Student: The target is a PDZ domain-containing protein from a Deltaproteobacteria bacterium: MEYPITPTDLRNLMSGEGGVDLERIVENGKQVAMRVVGVSPGTTAARLGARNGDTIETINDMPLSSVAEAYRIAAAVAKEPRIVIKGKRGDEPYETVLRFQA

The starting nanobody, numbered sequentially, is: EVQLVESGGGVVQPGGSLRLSCAASGSVDFILSAAWYRQAPGKQRELVALIIGRFLTDSADSVKGRFTISRVNAKDTVYLQMNSLRPEDTALYYCYMFVIRDGAFEDYWGQGTLVTVSS

The predicted pose of the binder on its target:
Amino acid sequence: MEYPITPTDLRNLMSGEGGVDLERIVENGKQVAMRVVGVSPGTTAARLGARNGDTIETINDMPLSSVAEAYRIAAAVAKEPRIVIKGKRGDEPYETVLRFQA
Amino acid sequence: EVQLVESGGGVVQPGGSLRLSCAASGSVDFILSAAWYRQAPGKQRELVALIIGRFLTDSADSVKGRFTISRVNAKDTVYLQMNSLRPEDTALYYCYMFVIRDGAFEDYWGQGTLVTVSS
């Protein structure tokens, strides 16, 4: 699914005001993903297709597991027209595309 | 315009602690990400620690377990807590912020604050 977003939408999601929170998924002392929690109807997160229980494994094909990858994610948000979120919904792979409006 | 002002640097003995602060001098709408970098004489600038939103923090392997980046959501301030300092941590430490300001994405660098770890 693809959704348009603005810098304000991203701010709301990143601050927690967008009706979403994330829990770390850690295996053997290493973060391997994050899990979506706290999504309520009528929030920015719900409008952008987030569901409670979803995992986030990559953003723009970058894993959420190291400083180098986290830095690349921050840079990609600044320079790319899209944020591509991949993970699991239940046992099924999912993809969400957030596209910046010009 | 916006300027990043680092503070908290100084001279400390090995095993000591310092806390660096980085504050934006103008209004920003939101800090999307922030980082601390360091550069020792004769070496390349290296990433030390990174925070993205309020969800993801991490640090370079060389400082992992000793340095922690943090922020206060109600303020435009980012911190680096440095514990168990070693002579190898001696460097000029720079703050970097990627922000939303006036509805647009912008990035800023600080001027640096010096940390010296010596006996």

Tutor: All the structures and binding effects we discuss are computed predictions, not measurements.

Student: The first candidate mutates the binder from F to L at position 30 in CDR1 and I to H at 100 in CDR3. F30 rests on target R11, M14 and S15, and I100 on P7 and R11. Does this weaken or strengthen binding?

Tutor: It is predicted to weaken it greatly, and no reliable pose emerges. Either lost packing or the more polar histidine could be responsible.

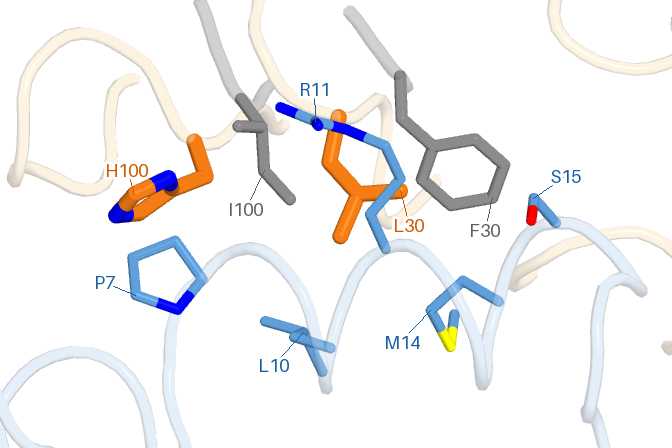
F to L at 30 and I to H at 100 near target P7, R11 and M14, with old side chains gray, new ones orange and target residues blue. Each close-up shows one of several predicted models, with close polar atoms joined by dashes; some don't hold up in repeat predictions, and the text doesn't count them.

Student: Which way does affinity move with L to Y at position 32, where the CDR1 leucine touches target L10?

Tutor: Sharply downward in the prediction, with no dependable placement. Tyrosine's ring and hydroxyl together may suit this greasy spot poorly.

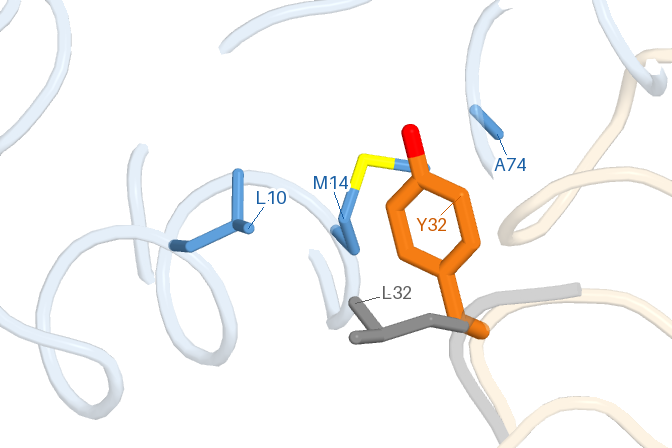
L to Y at 32, with target L10, M14 and A74.

Student: I can only afford improvements. Does F to Q at position 30 with F to Y at 55 qualify? F30 covers target R11, M14 and S15, while F55 in CDR2 meets M14, D21 and L22.

Tutor: No, predicted binding drops steeply and the pose is uncertain. Both mutations add polarity beside target M14, but their effects can't be separated.

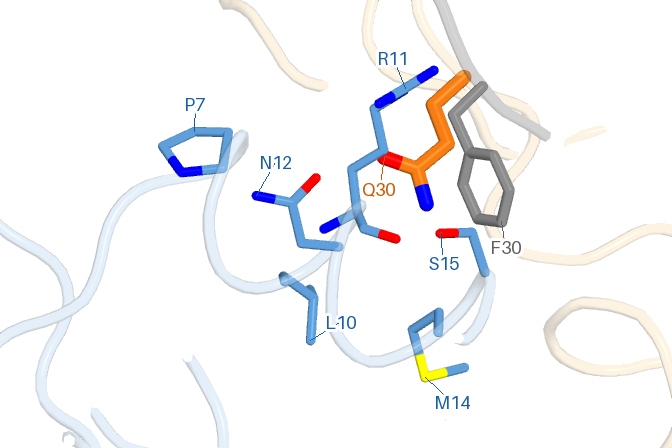
F to Q at 30, overlaid on the earlier pose, with target R11, M14 and S15.

Student: Is binding weaker or stronger with that F to Q at position 30 plus D to Y at 29, which only grazes target R11?

Tutor: Much weaker, the model says, again without a convincing pose. Losing the ring at 30 is a recurring suspect, though never tested alone.

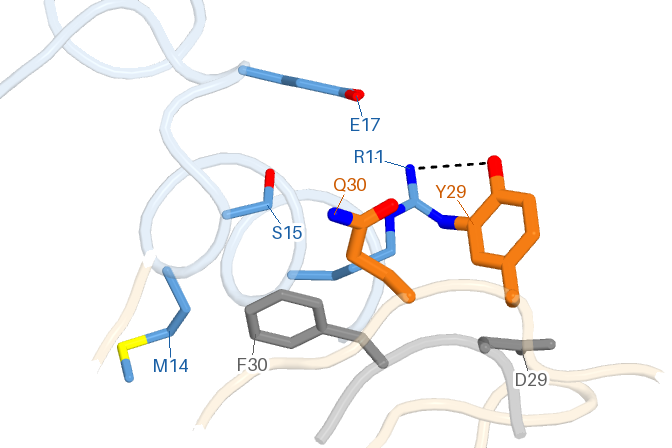
F to Q at 30 and D to Y at 29, with target R11, M14, S15 and E17.

Student: Where does affinity go with L to F at position 32 and L to M at 50? L32 touches target L10, and L50 in CDR2 lies against A70 and Y71.

Tutor: Predicted affinity stays about level, so the start remains the current lead. The pose shifts, putting F32 on target M14 and A74, and M50 on A68 and Y71. Hydrophobic replacements seem tolerable here, and tyrosine's trouble at 32 may have been its hydroxyl.

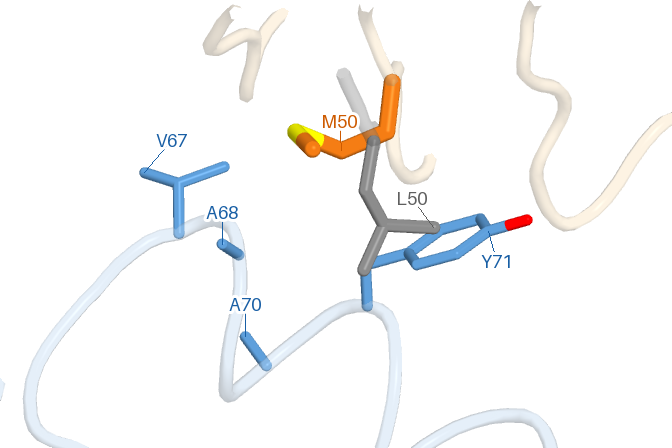
L to M at 50, with target V67, A68, A70 and Y71.

Student: Would F to Y at position 30, over target R11, M14 and S15, earn a place in my budget?

Tutor: It would; predicted binding rises, making this the current lead. Y30 keeps all three contacts, and binder S33 and A35 now reach target Y71, though some other contacts lapse. The ring probably preserves packing while offering a hydroxyl to the nearby backbone.

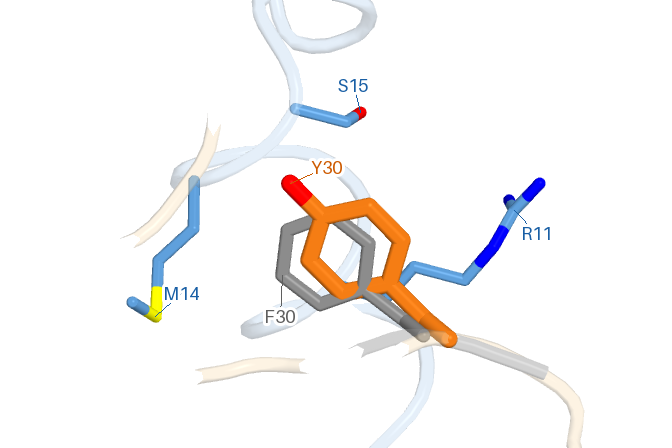
F to Y at 30, with target R11, M14 and S15.

Student: Next come I to V at position 52 and F to L at 98. I52 in CDR2 contacts target V67, A70 and Y71, and F98 in CDR3 contacts A78. Weaker or stronger?

Tutor: Far stronger by prediction, and both mutations join the current lead. V52 keeps target A70 and Y71, L98 spans A74 and A78, and binder L32 gains A74. Smaller side chains may let this alanine-rich helix sit closer.

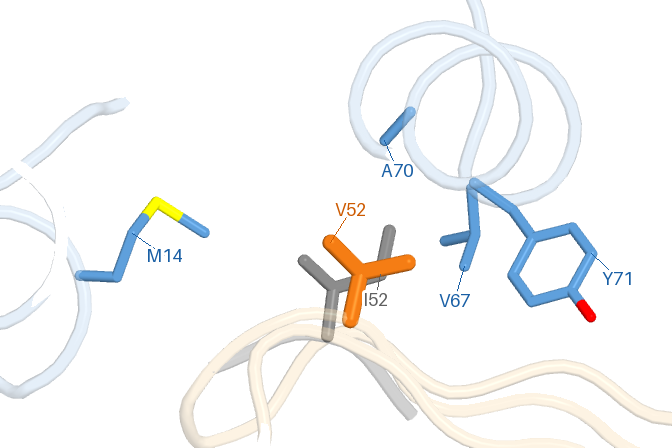
I to V at 52, with target M14, V67, A70 and Y71.

Student: Which direction for L to D at position 50 and I to V at 100? L50 sits on target V67 and Y71, and I100 on P7 and R11.

Tutor: Far downward in the model, with no trustworthy pose. Burying a charge against valine and tyrosine is probably costly, although shortening residue 100 may also hurt.

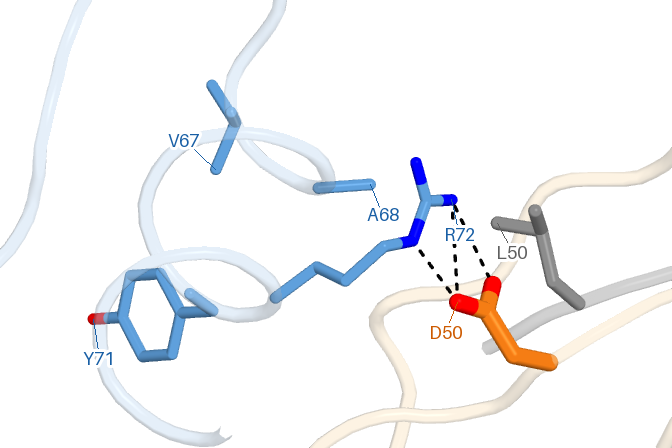
L to D at 50, with target V67, A68, Y71 and R72.

Student: Does D to G at position 29 with L to T at 32 make the cut? D29's backbone hydrogen-bonds to target R11, and L32 now touches L10, M14 and A74.

Tutor: No, computed binding falls a long way. G29 makes no lasting contact, and T32 retains only target M14. Threonine may be too small and polar, and glycine may loosen the loop.

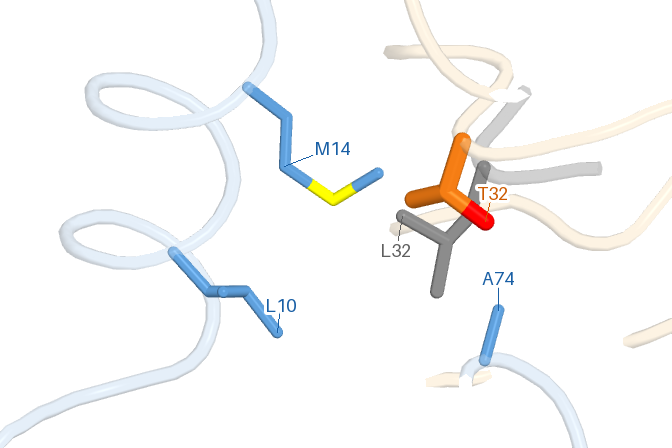
L to T at 32, with target L10, M14 and A74.

Student: Do L to I at position 98 and I to L at 100 weaken or strengthen the association? L98 meets target A74 and A78, and I100 meets P7 and R11.

Tutor: They weaken it greatly in the prediction. I98 touches target A75 instead, L100 keeps only P7, and binder F105 loses P7. These are isomers, so branching apparently matters at one or both positions.

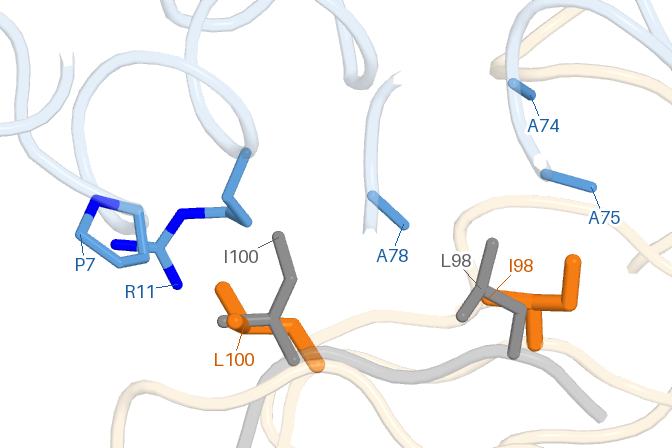
L to I at 98 and I to L at 100, with target P7, R11, A74, A75 and A78.

Student: How does affinity move with S to V at position 33 and R to Y at 54? S33 touches target Y71, while R54 in CDR2 leans on S15 and forms a salt bridge with D21.

Tutor: Steeply down, as modelled, and the pose is unresolved. Tyrosine cannot make that salt bridge, and valine may crowd target Y71.

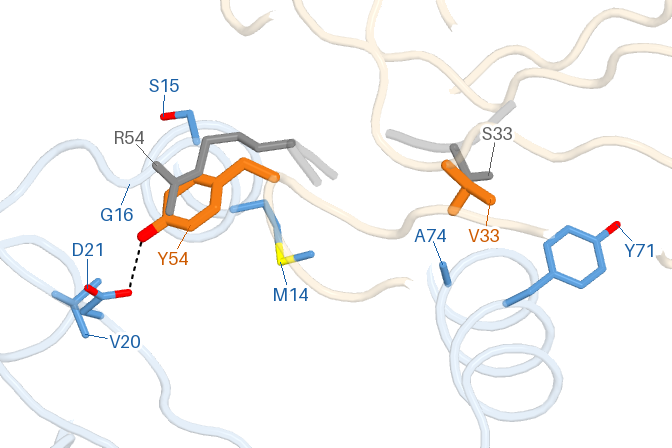
R to Y at 54 and S to V at 33, with target S15, D21 and Y71.

Student: At those same sites, is S to M at position 33 with R to N at 54 worth funding?

Tutor: It isn't; predicted binding is much poorer. M33 touches target A74 instead of Y71, and N54 only brushes M14 and S15. Both candidates enlarge residue 33 and remove the charge at 54, so either could explain the losses.

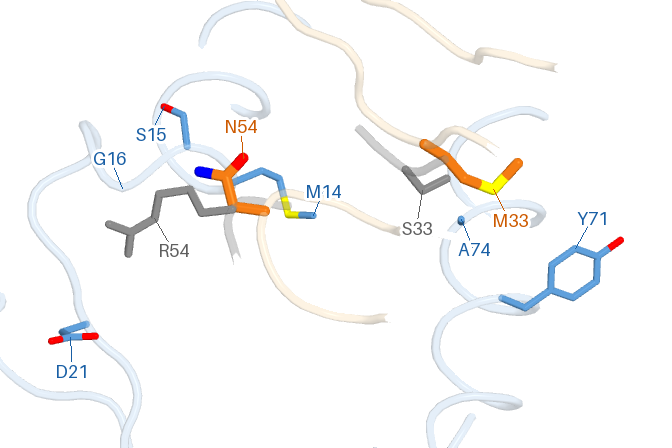
R to N at 54 and S to M at 33, with target M14, S15, D21, Y71 and A74.

Student: Consider Y to H at position 30 and F to V at 105. Y30 covers target R11, M14 and S15 and hydrogen-bonds to M14's backbone. F105 in CDR3 spans P7, L10, A78 and F100. Weaker or stronger?

Tutor: Much weaker in the calculation. H30 keeps only target R11, and V105 only A78. Both patches probably need a larger ring.

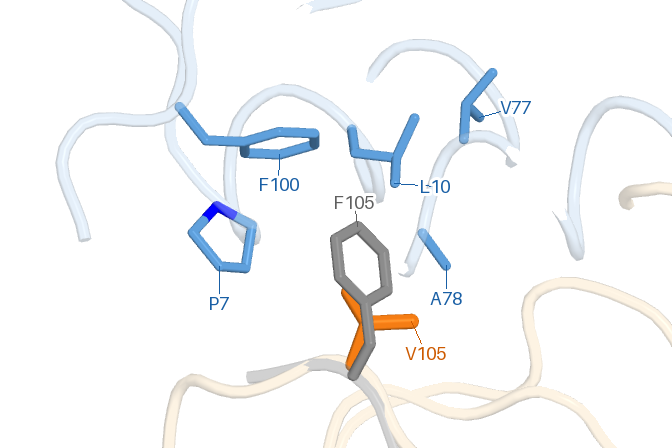
F to V at 105, with target P7, L10, V77, A78 and F100.

Student: Which way with V back to I at position 52 and A to R at 104? V52 contacts target A70 and Y71, and A104 in CDR3 skims P7.

Tutor: Predicted affinity goes well down. I52 regains target V67, but binder L32 loses A74, binder L56 loses V67, and R104 finds no stable partner. The extra carbon at 52 may disturb its neighbours' packing.

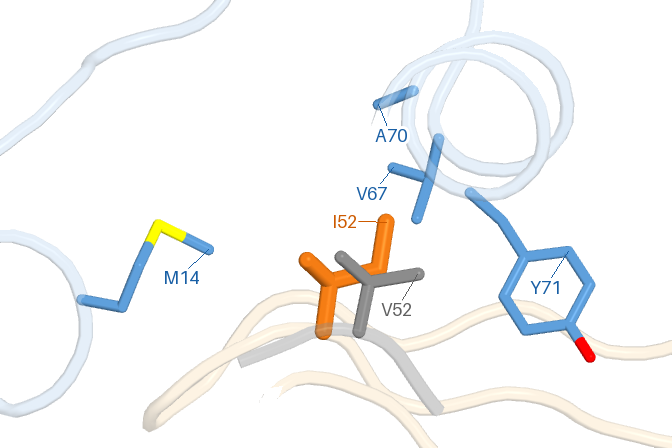
V to I at 52, with target M14, V67, A70 and Y71.

Student: Does that A to R at position 104 qualify alongside F to D at 55? F55 has no persistent target contact in the current lead.

Tutor: No, predicted binding is essentially flat, so the current lead stays. D55 remains unengaged and R104 hardly touches target P7. Since arginine is tolerated here, isoleucine at 52 looks the likelier cause of the previous loss.

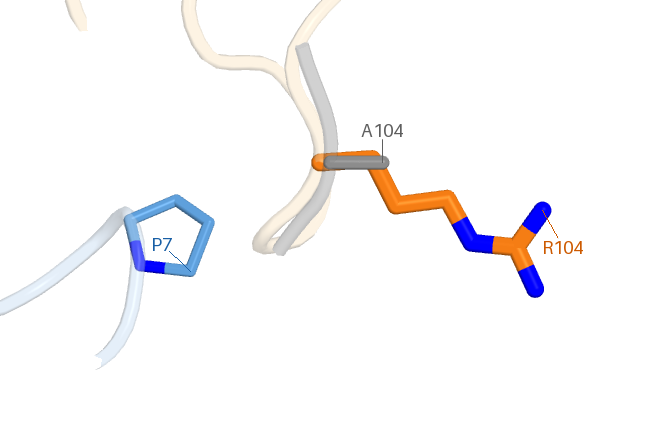
A to R at 104, with target P7.

Student: Do I to E at position 100 and G to I at 103 loosen or tighten binding? I100 lies on target P7 and R11, and G103 in CDR3 grazes P7.

Tutor: They are predicted to loosen it greatly. E100 keeps both contacts and forms a salt bridge with target R11, while I103 still only grazes P7. Binder L32, S33 and A35 lose contacts with the target's A74 and Y71. The salt bridge may not repay the cost of desolvating glutamate, or isoleucine may strain the loop.

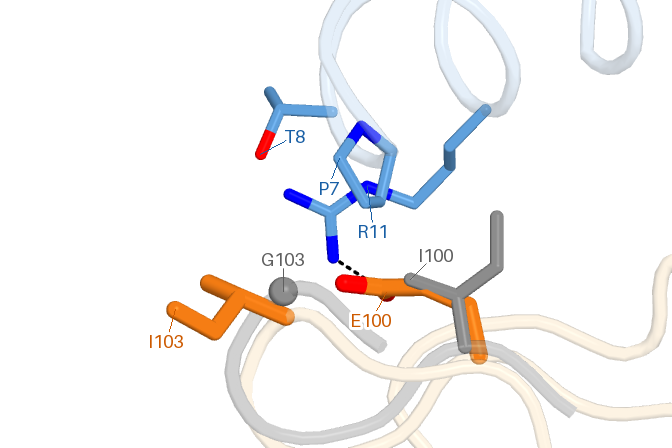
I to E at 100 and G to I at 103, with target P7, T8 and R11.

Student: Where does affinity head with L to G at position 56 and G to N at 103? L56 in CDR2 rests on target V67, and G103 is just within reach of P7.

Tutor: Upward in the prediction, so both are kept. N103 hydrogen-bonds to the side chain and backbone of target T8. G56 scarcely touches V67, but binder F55 now settles on L64, S66 and V67, perhaps using the freed space. Either mutation could drive the gain.

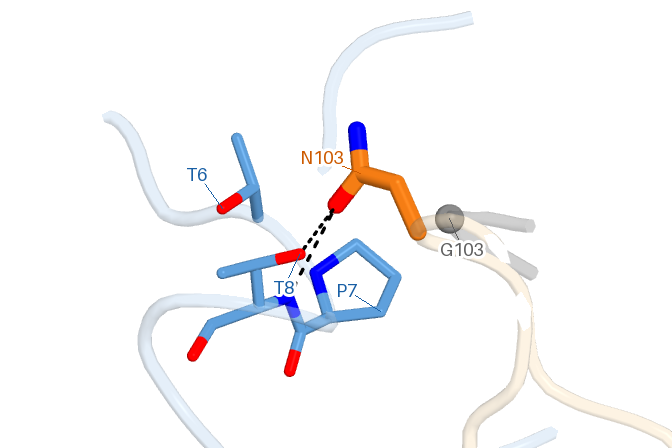
G to N at 103, with target T6, P7 and T8.

Student: Which design is best overall?

Tutor: That one, carrying Y30, V52, G56, L98 and N103. It has a confidently modelled interface and is predicted to bind far better than the start: EVQLVESGGGVVQPGGSLRLSCAASGSVDYILSAAWYRQAPGKQRELVALIVGRFGTDSADSVKGRFTISRVNAKDTVYLQMNSLRPEDTALYYCYMLVIRDNAFEDYWGQGTLVTVSS

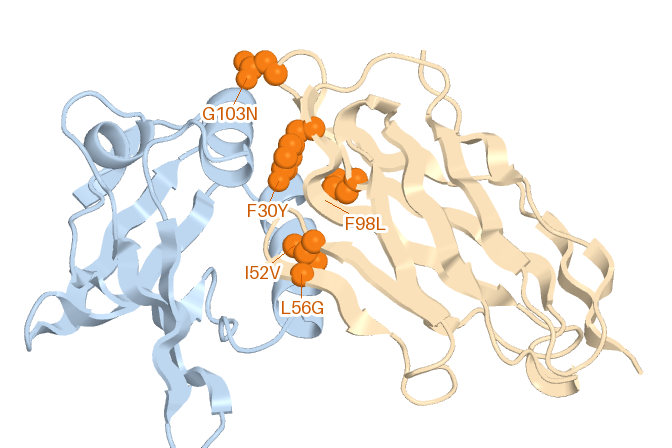
The final complex, with the target pale blue, the binder pale orange and side chains that differ from the start as orange spheres.

Student: So what does this target want from a binder?

Tutor: The predictions favor close hydrophobic packing on two helical patches. Against target P7 to S15, they favor tyrosine at binder position 30, a nonpolar residue at 32, isoleucine at 100 and phenylalanine at 105. Against target V67 to A78, they favor leucine at 50 and 98, valine at 52, small residues at 33 and 35, and framework Y37 hydrogen-bonding to Y71. At the edges, they favor asparagine at 103 for target T8, glycine at 56 beside a packed F55, and keeping R54, although its salt bridge is not among the final contacts.

They disfavor acids at 50 or 100, polar groups at 32, smaller side chains at 30 or 105, and extra bulk at 33 or 52. Most of these lessons come from paired mutations; only tyrosine's predicted benefit at 30 and its cost at 32 are seen in isolation.